# Shaping a nanobody against NADH-quinone oxidoreductase subunit C

The surface this nanobody covers is mostly helical, with greasy side chains set among aspartates, an arginine and a lysine. It belongs to NADH-quinone oxidoreductase subunit C from a Candidatus Bathyarchaeota archaeon.

Target sequence: MIEVLNSLRDLLGSDLFDFYRDRYGRYYLLTKAERILDVVGLIVKFDGRFIALSANDLGSLGFELIYHFDFSGFGEPHVVSIKVRVSRENPVIKSIVNIVEAANWAEREIMELMGVKFEGHPDPRRLFLPYAWPKEEVA

Starting nanobody: EVQLQASGGGLVQAGGSLRLSCAASRSISNIIIQGWYRQAPGKQRELVASITMAGSTLYPDSVKGRFAISRDNAENTVYLQMNSLKPEDTAVYYCNTFAARRRDFWGQGTQVTVSS

Here is the predicted structure of the unmutated complex.
């Protein structure tokens, strides 16, 4: 656990804007949206398991995405949450689904409800489509 | 099918240098992170260096400043430059490529022996 936290700190360097622990012992870090694939890749390499992706509307400050991971191997829960922010004017971030398939539905939900776009998402279709199958464009 | 071939190990005097190479038999799609690990007799395998697709590197304190990982995508090869070698660096060194959908490729290892 300490090894993964130190590795994240060393990986991010000056791009680590905040790092704290809440009253329940859960760890949070804030970094650039552009670093999300590096961070998630390292977490999964250390056997971190995706719990959830949440999003907050920060008004004029944009949107804050929070990626929650669990490292509980043998009895103690160890939650690490990665916070990134995207602007309202260009609310775009790379999809993590190629690394973590379990994030698929969470990314689609956030895209539909808040308008955040996930670049490279394998299935960007809306969750609440009225048709059974969308028609493909023909070239 | 994809095979990682590690090479460049050998016997070297303390203070010397070695360069390890890890060549993939063909390109690997959607690489997430690549690295070098080592295992000394009776010890667990440990990370020595890693590099992300964006080029961010990570080293444990035991080798920081002495070892450097690099990648040549055109040659499908990852390198480990090892400088200021110490007897405690003696181990079998393994290269690793971790790719999307939990594809995990390991090389066979190359022996590095550092004499005092």
């Amino acid at each position: 656990m300490i090894e993964v936290l130190n590795s994240l700190r060393d990986l991010l360097g000056s791009d680590l804007f905040d790092f704290y622990r809440d009253r329940y012992g859960r760890y949070y870090l804030l970094t650039k949206a552009e670093r999300i694939l590096d961070v998630v890749g390292l977490i999964v390499k250390f056997d971190g398991r995706f719990i959830a992706l949440s999003a907050n509307d920060l008004g004029s400050l944009g949107f804050e995405l929070i990626y929650h991971f669990d490292f509980s191997g043998f009895g103690e829960p160890h939650v690490v949450s990665i916070k990134v922010r995207v602007s309202r004017e260009n609310p775009v971030i790379k999809s993590i689904v190629n690394i973590v398939e379990a994030a698929n539905w969470a990314e689609r939900e956030i895209m539909e409800l808040m308008g955040v776009k996930f670049e490279g998402h394998p299935d960007p279709r809306r969750l609440f489509l009225p048709y059974a199958w969308p028609k493909e464009e023909v070239a | 099918e994809v095979q990682l071939q590690a090479s460049g190990g050998g016997l070297v005097q303390a203070g010397g240098s070695l360069r390890l190479s890890c060549a993939a038999s063909r390109s690997i799609s959607n690489i997430i992170i690549q690295g070098w690990y080592r295992q000394a007799p009776g010890k667990q395998r440990e990370l020595v260096a890693s590099i992300t697709m964006a080029g961010s590197t990570l080293y444990p304190d035991s080798v920081k400043g002495r070892f450097a990982i690099s990648r040549d995508n055109a040659e499908n090869t990852v390198y480990l430059q090892m400088n200021s070698l110490k007897p405690e660096d003696t181990a079998v060194y393994y290269c690793n490529t971790f790719a999307a959908r939990r594809r995990d490729f390991w090389g066979q290892g190359t022996q590095v022996t550092v004499s005092s």

Numbering runs sequentially along each chain, not by an antibody scheme. Every structure here is predicted, and every binding outcome is inferred from those models rather than measured.

At the start, the binder's CDR2 residues T52 and S56 hydrogen-bond to target D38. Target K45 is surrounded by the binder: I33 of CDR1 and F98 of CDR3 rest against it, N96 hydrogen-bonds to it, and D104 forms a salt bridge. Each variant carries script-chosen swaps made on the incumbent, the best design so far.

## T52->R + A54->L + F98->I

With these swaps in place, the binder is predicted to badly underperform the incumbent. The model cannot place it reliably. T52 and F98 had gripped target D38 and K45 respectively, so both regions may be disturbed, but no swap can be singled out.

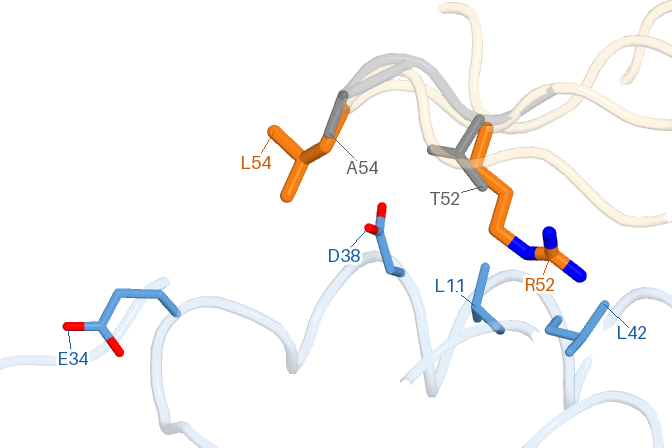
T52->R and A54->L overlaid on the earlier pose, with old side chains gray, new ones orange, and target L11, E34, D38 and L42 blue. Only one of the repeated predictions is pictured each time, with dashes for its possible hydrogen bonds; a bond that most other predictions lack is treated as absent in the text.

## I33->T + F98->E

Against the incumbent, this variant loses heavily on predicted affinity. No dependable pose emerges. Both original side chains lay against target K45, and a glutamate's complementary charge apparently cannot make up for the hydrophobic surface removed.

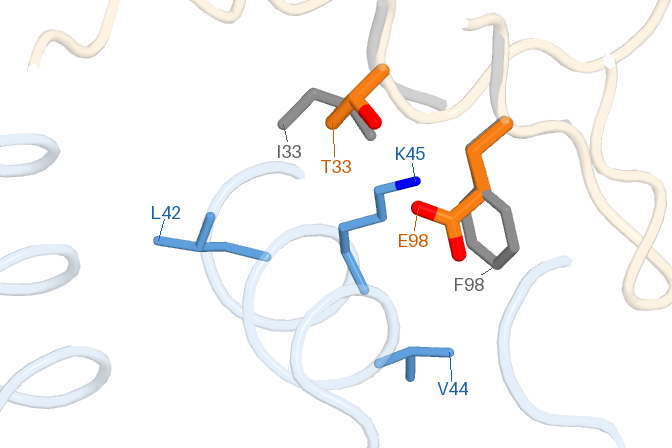
I33->T and F98->E overlaid on the earlier pose, beside target L42, V44 and K45.

## I33->T

Judged against the incumbent, I33->T confers greatly diminished binding in the model. It is enough alone to leave the pose uncertain. Lysine has a long hydrocarbon stem, and the smaller, polar threonine probably covers that part of target K45 poorly.

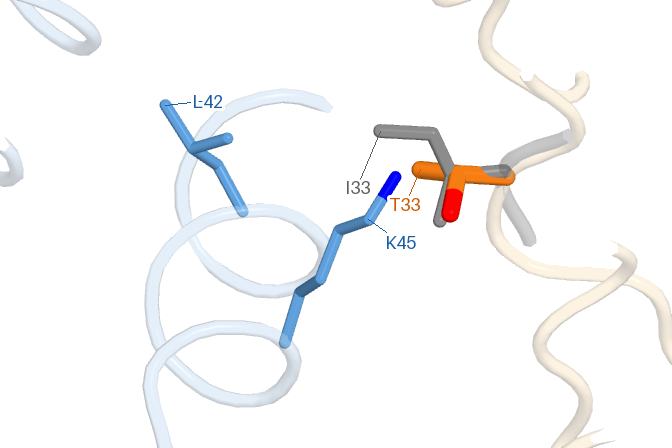
I33->T beside target L42 and K45.

## M53->L

This variant brings a predicted affinity gain and becomes the incumbent. Neither side chain makes lasting contact with the target from this CDR2 position, so the contacts don't explain it.

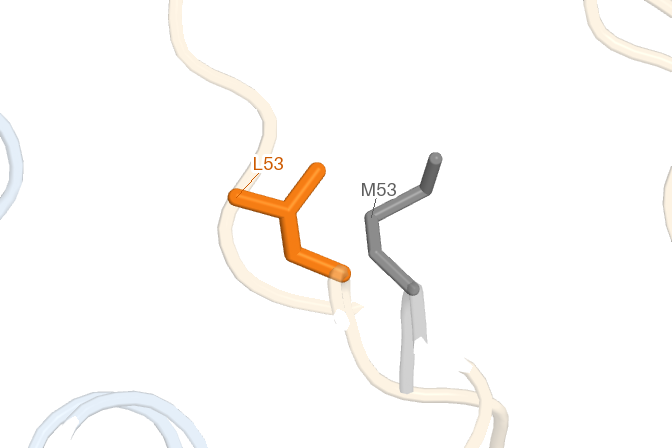
M53->L, with no target residue close enough to draw.

## A54->S + L58->I

This pair improves predicted affinity and is carried forward. Where alanine only grazed target D38, serine offers a hydrogen bond. Binder L58 leaned on target D10, while I58 also reaches S7, L11 and L42. Target D10 gains a hydrogen bond from the binder's Y59 backbone and a salt bridge with its K64. Either swap, or both, could be responsible.

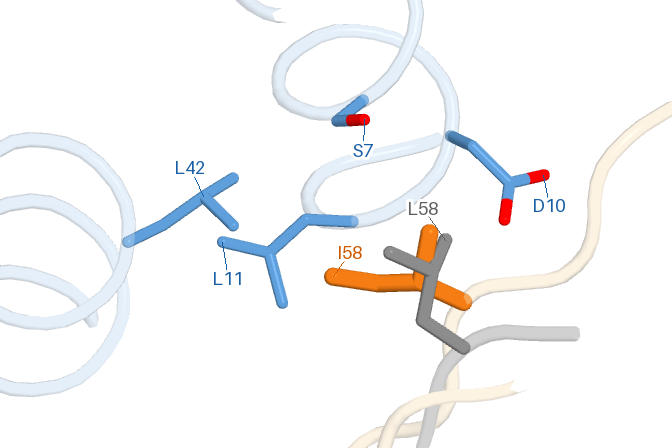
L58->I among target S7, D10, L11 and L42.

## S54->L + R102->Y

With these swaps, the binder is expected to underperform the incumbent. L54 nestles against target L37 and D38 but can hydrogen-bond only through its backbone. In CDR3, Y102 trades a salt bridge to target D47 for contact with V44. The binder's Y59 and K64 also release target D10. The new packing seems not to repay the lost polar bonds.

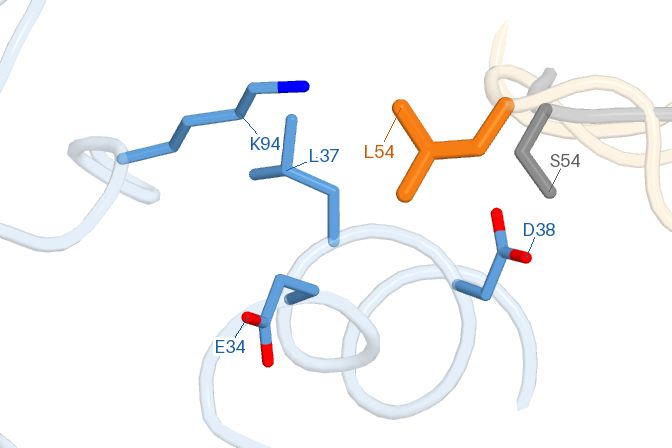
S54->L near target E34, L37, D38 and K94.

## T52->S + S56->T

This variant loses to the incumbent by a wide margin on computed affinity. S52 still hydrogen-bonds to target D38 but, lacking threonine's methyl, no longer presses against it. T56 keeps target R35 and meets L11, yet lets go of D38. The Y59 and K64 links to target D10 vanish too. A looser hold on the aspartates is a plausible cause.

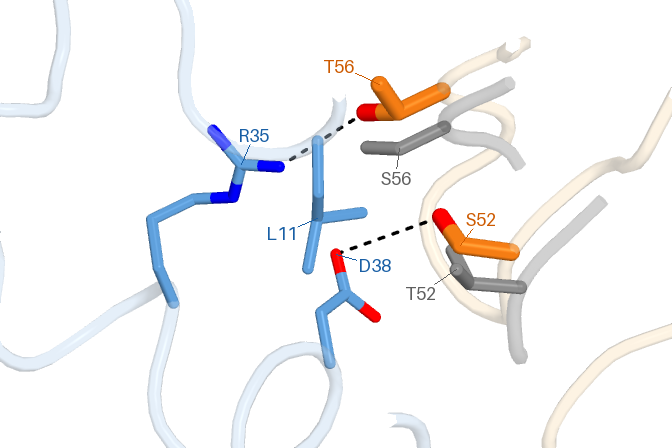
T52->S and S56->T with target L11, R35 and D38.

## S56->N + T57->D

Relative to the incumbent, these swaps confer sharply diminished predicted binding. N56 holds target D38 but drops R35. D57 loses threonine's faint touch on target D10, and the binder's Y59 backbone bond goes too. Adding negative charge near an aspartate may contribute.

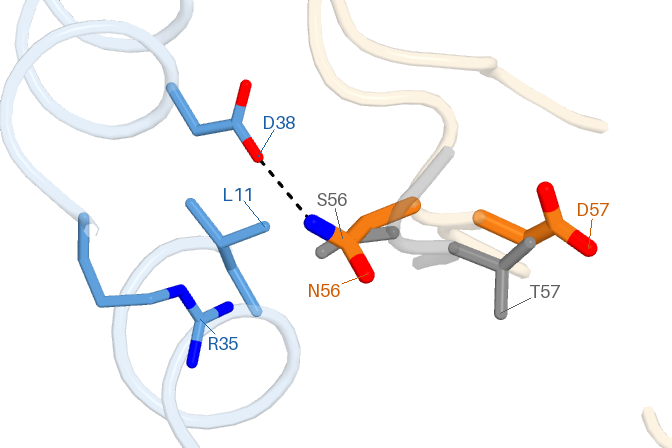
S56->N and T57->D with target L11, R35 and D38.

## L53->P

The result is a predicted affinity loss. Leucine and proline both merely brush target D38, so contacts offer no explanation. Proline may restrict the CDR2 backbone unfavorably.

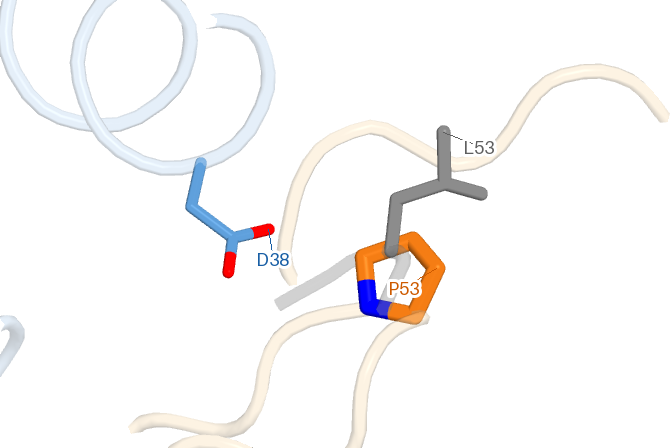
L53->P near target D38.

## I33->L + S54->T + T57->Y

Together these improve modelled affinity, giving a new incumbent. L33 keeps target K45 and extends to L42. T54 sits against target D38, hydrogen-bonding through both side chain and backbone, while Y57 only skims D10. Binder L53 now meets target L37.

There are costs: binder S56 loses target R35, I58 loses target S7, and the Y59 backbone bond disappears. Binder D61 also approaches the like-charged target D10. Closer packing may outweigh all this, though no swap is tested alone.

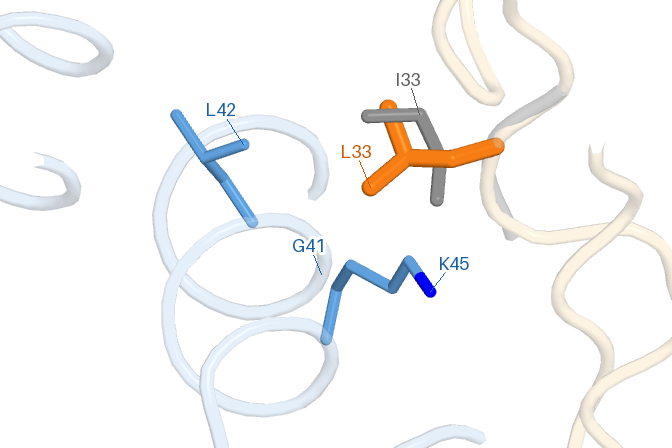
I33->L beside target G41, L42 and K45.

## L33->P + T52->Q + A100->L

With this trio in place, the binder is predicted to fall far behind the incumbent. Its placement becomes uncertain. A100 in CDR3 scarcely reached target N98, so the likelier causes are losing L33 from target L42 and K45, or putting long glutamine where threonine fitted target D38.

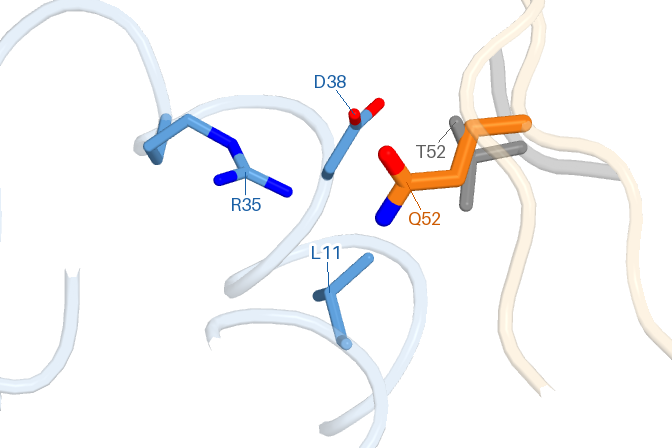
T52->Q overlaid on the earlier pose, near target L11, R35 and D38.

## Y59->G + D104->I

Against the incumbent, this variant loses severely on modelled affinity. Position 59 stays marginal to the interface, but I104 cannot form the salt bridge to target K45. The binder's N96 bond to that lysine also goes, as does L33's contact with target L42. The cluster seems to loosen, although glycine could also destabilize the nanobody.

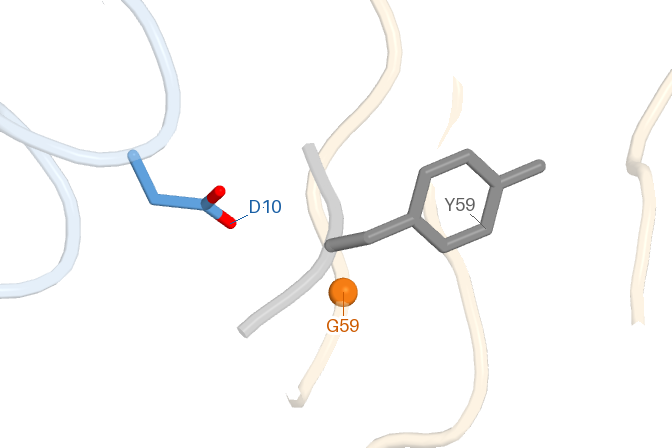
Y59->G near target D10.

## S56->L + Y59->T + N96->F

Judged against the incumbent, these swaps confer much weaker predicted binding. The model finds no convincing arrangement. Leucine and phenylalanine cannot reproduce the side-chain hydrogen bonds to target D38 and K45, which may matter more than Y59's slight contact with target D10.

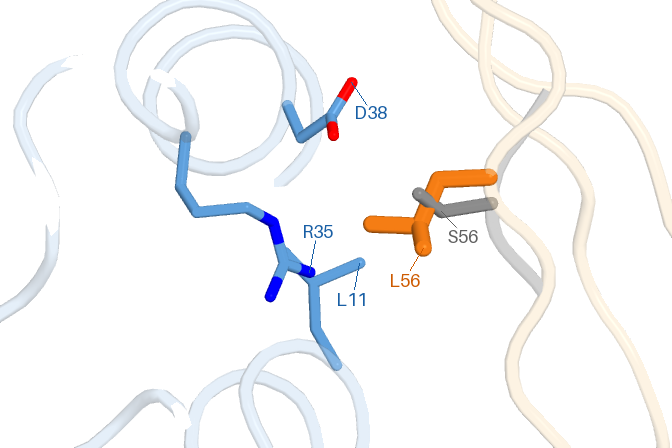
S56->L near target L11, R35 and D38.

## Y59->L + D104->N

This variant shows a large predicted affinity loss. L59, like tyrosine, hardly meets target D10. N104 hydrogen-bonds to target K45, but the salt bridge is gone. That suggests charge matters, though both variants that replace D104 also remove Y59.

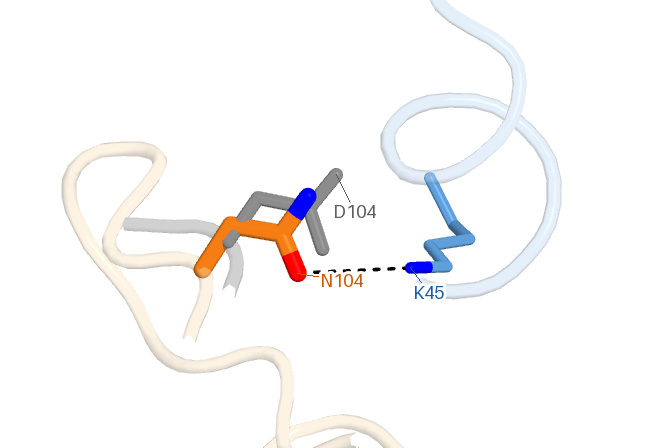
D104->N beside target K45.

## S56->T + F98->L + A100->G

This combination greatly weakens computed affinity. No trustworthy pose remains. S56 had bonded to target D38, F98 had covered target V44 and K45, and A100 was peripheral. Threonine at 56 missed D38 earlier, and leucine offers less surface than a ring, so either may hurt.

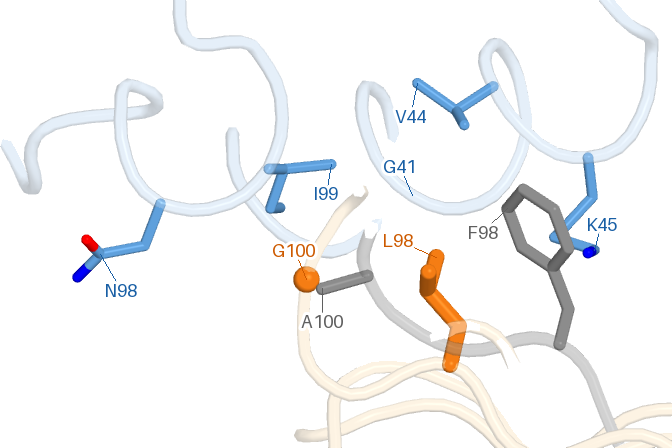
F98->L and A100->G with target G41, V44, K45, N98 and I99.

## L53->I + F98->L

With both swaps, the binder is expected to trail the incumbent by a long way. The pose is again unresolved. Hydrophobicity alone seems insufficient: the ring over target V44 and K45, leucine's shape against target L37, or both may be needed.

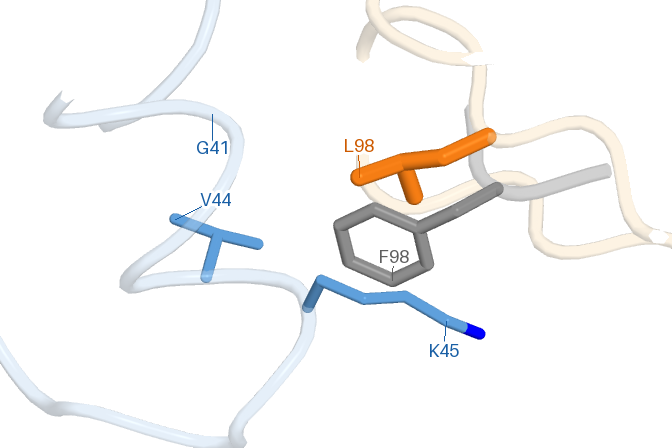
F98->L beside target G41, V44 and K45.

## A100->F

Against the incumbent, this variant roughly ties on predicted affinity and is not kept. F100 settles on target N98 and I99, and the backbones of binder L47 and L53 bond to target E3 and D38 respectively. However, L53 leaves target L37. The extra contacts bring no clear net benefit.

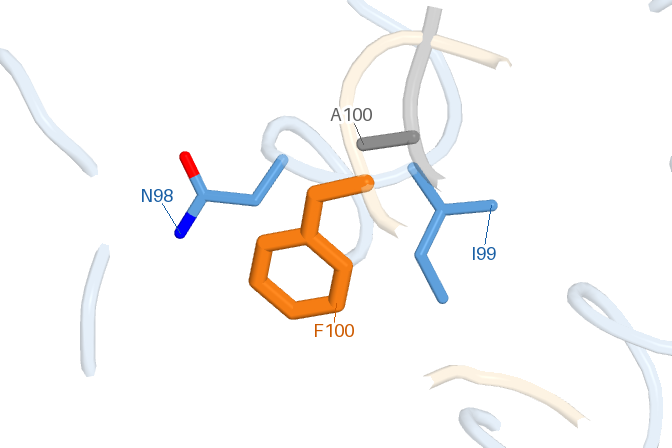
A100->F beside target N98 and I99.

## I33->L + M53->L + A54->T + T57->Y + L58->I

The best design overall carries these swaps. It has a confidently modelled interface and is predicted to bind far better than the start.

Final sequence: EVQLQASGGGLVQAGGSLRLSCAASRSISNIILQGWYRQAPGKQRELVASITLTGSYIYPDSVKGRFAISRDNAENTVYLQMNSLKPEDTAVYYCNTFAARRRDFWGQGTQVTVSS

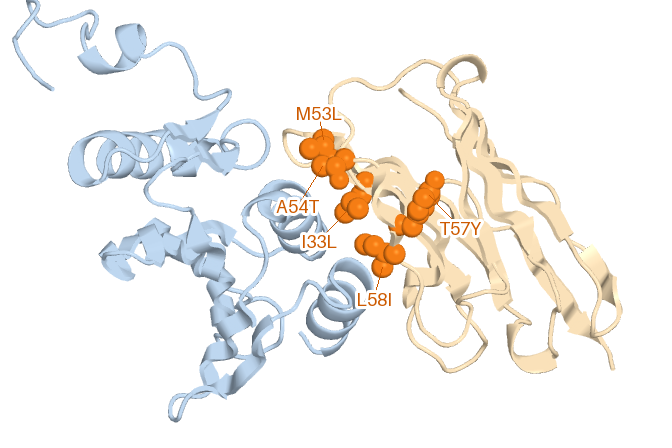
The final complex, with the target pale blue, the binder pale orange, and side chains that differ from the start as orange spheres.

## What this target wants

Around target K45, the predictions favor hydrophobic cover plus polar partners: binder L33 and aromatic F98 for packing, N96 for a hydrogen bond, and acidic D104 for a salt bridge.

At target D38, they favor small hydroxyl side chains, the binder's T52, T54 and S56. Aliphatic residues flank these anchors, with binder I32 on target G41 and I99, L53 on target L37, and I58 on target D10, L11 and L42. Binder R102 pairs with target D47.

The clearest things to avoid, each tested alone, are threonine at binder position 33 and proline at 53. The predictions also disfavor every variant that replaces T52, S56, Y59, N96, F98, R102 or D104, even conservatively, though those swaps always come with others.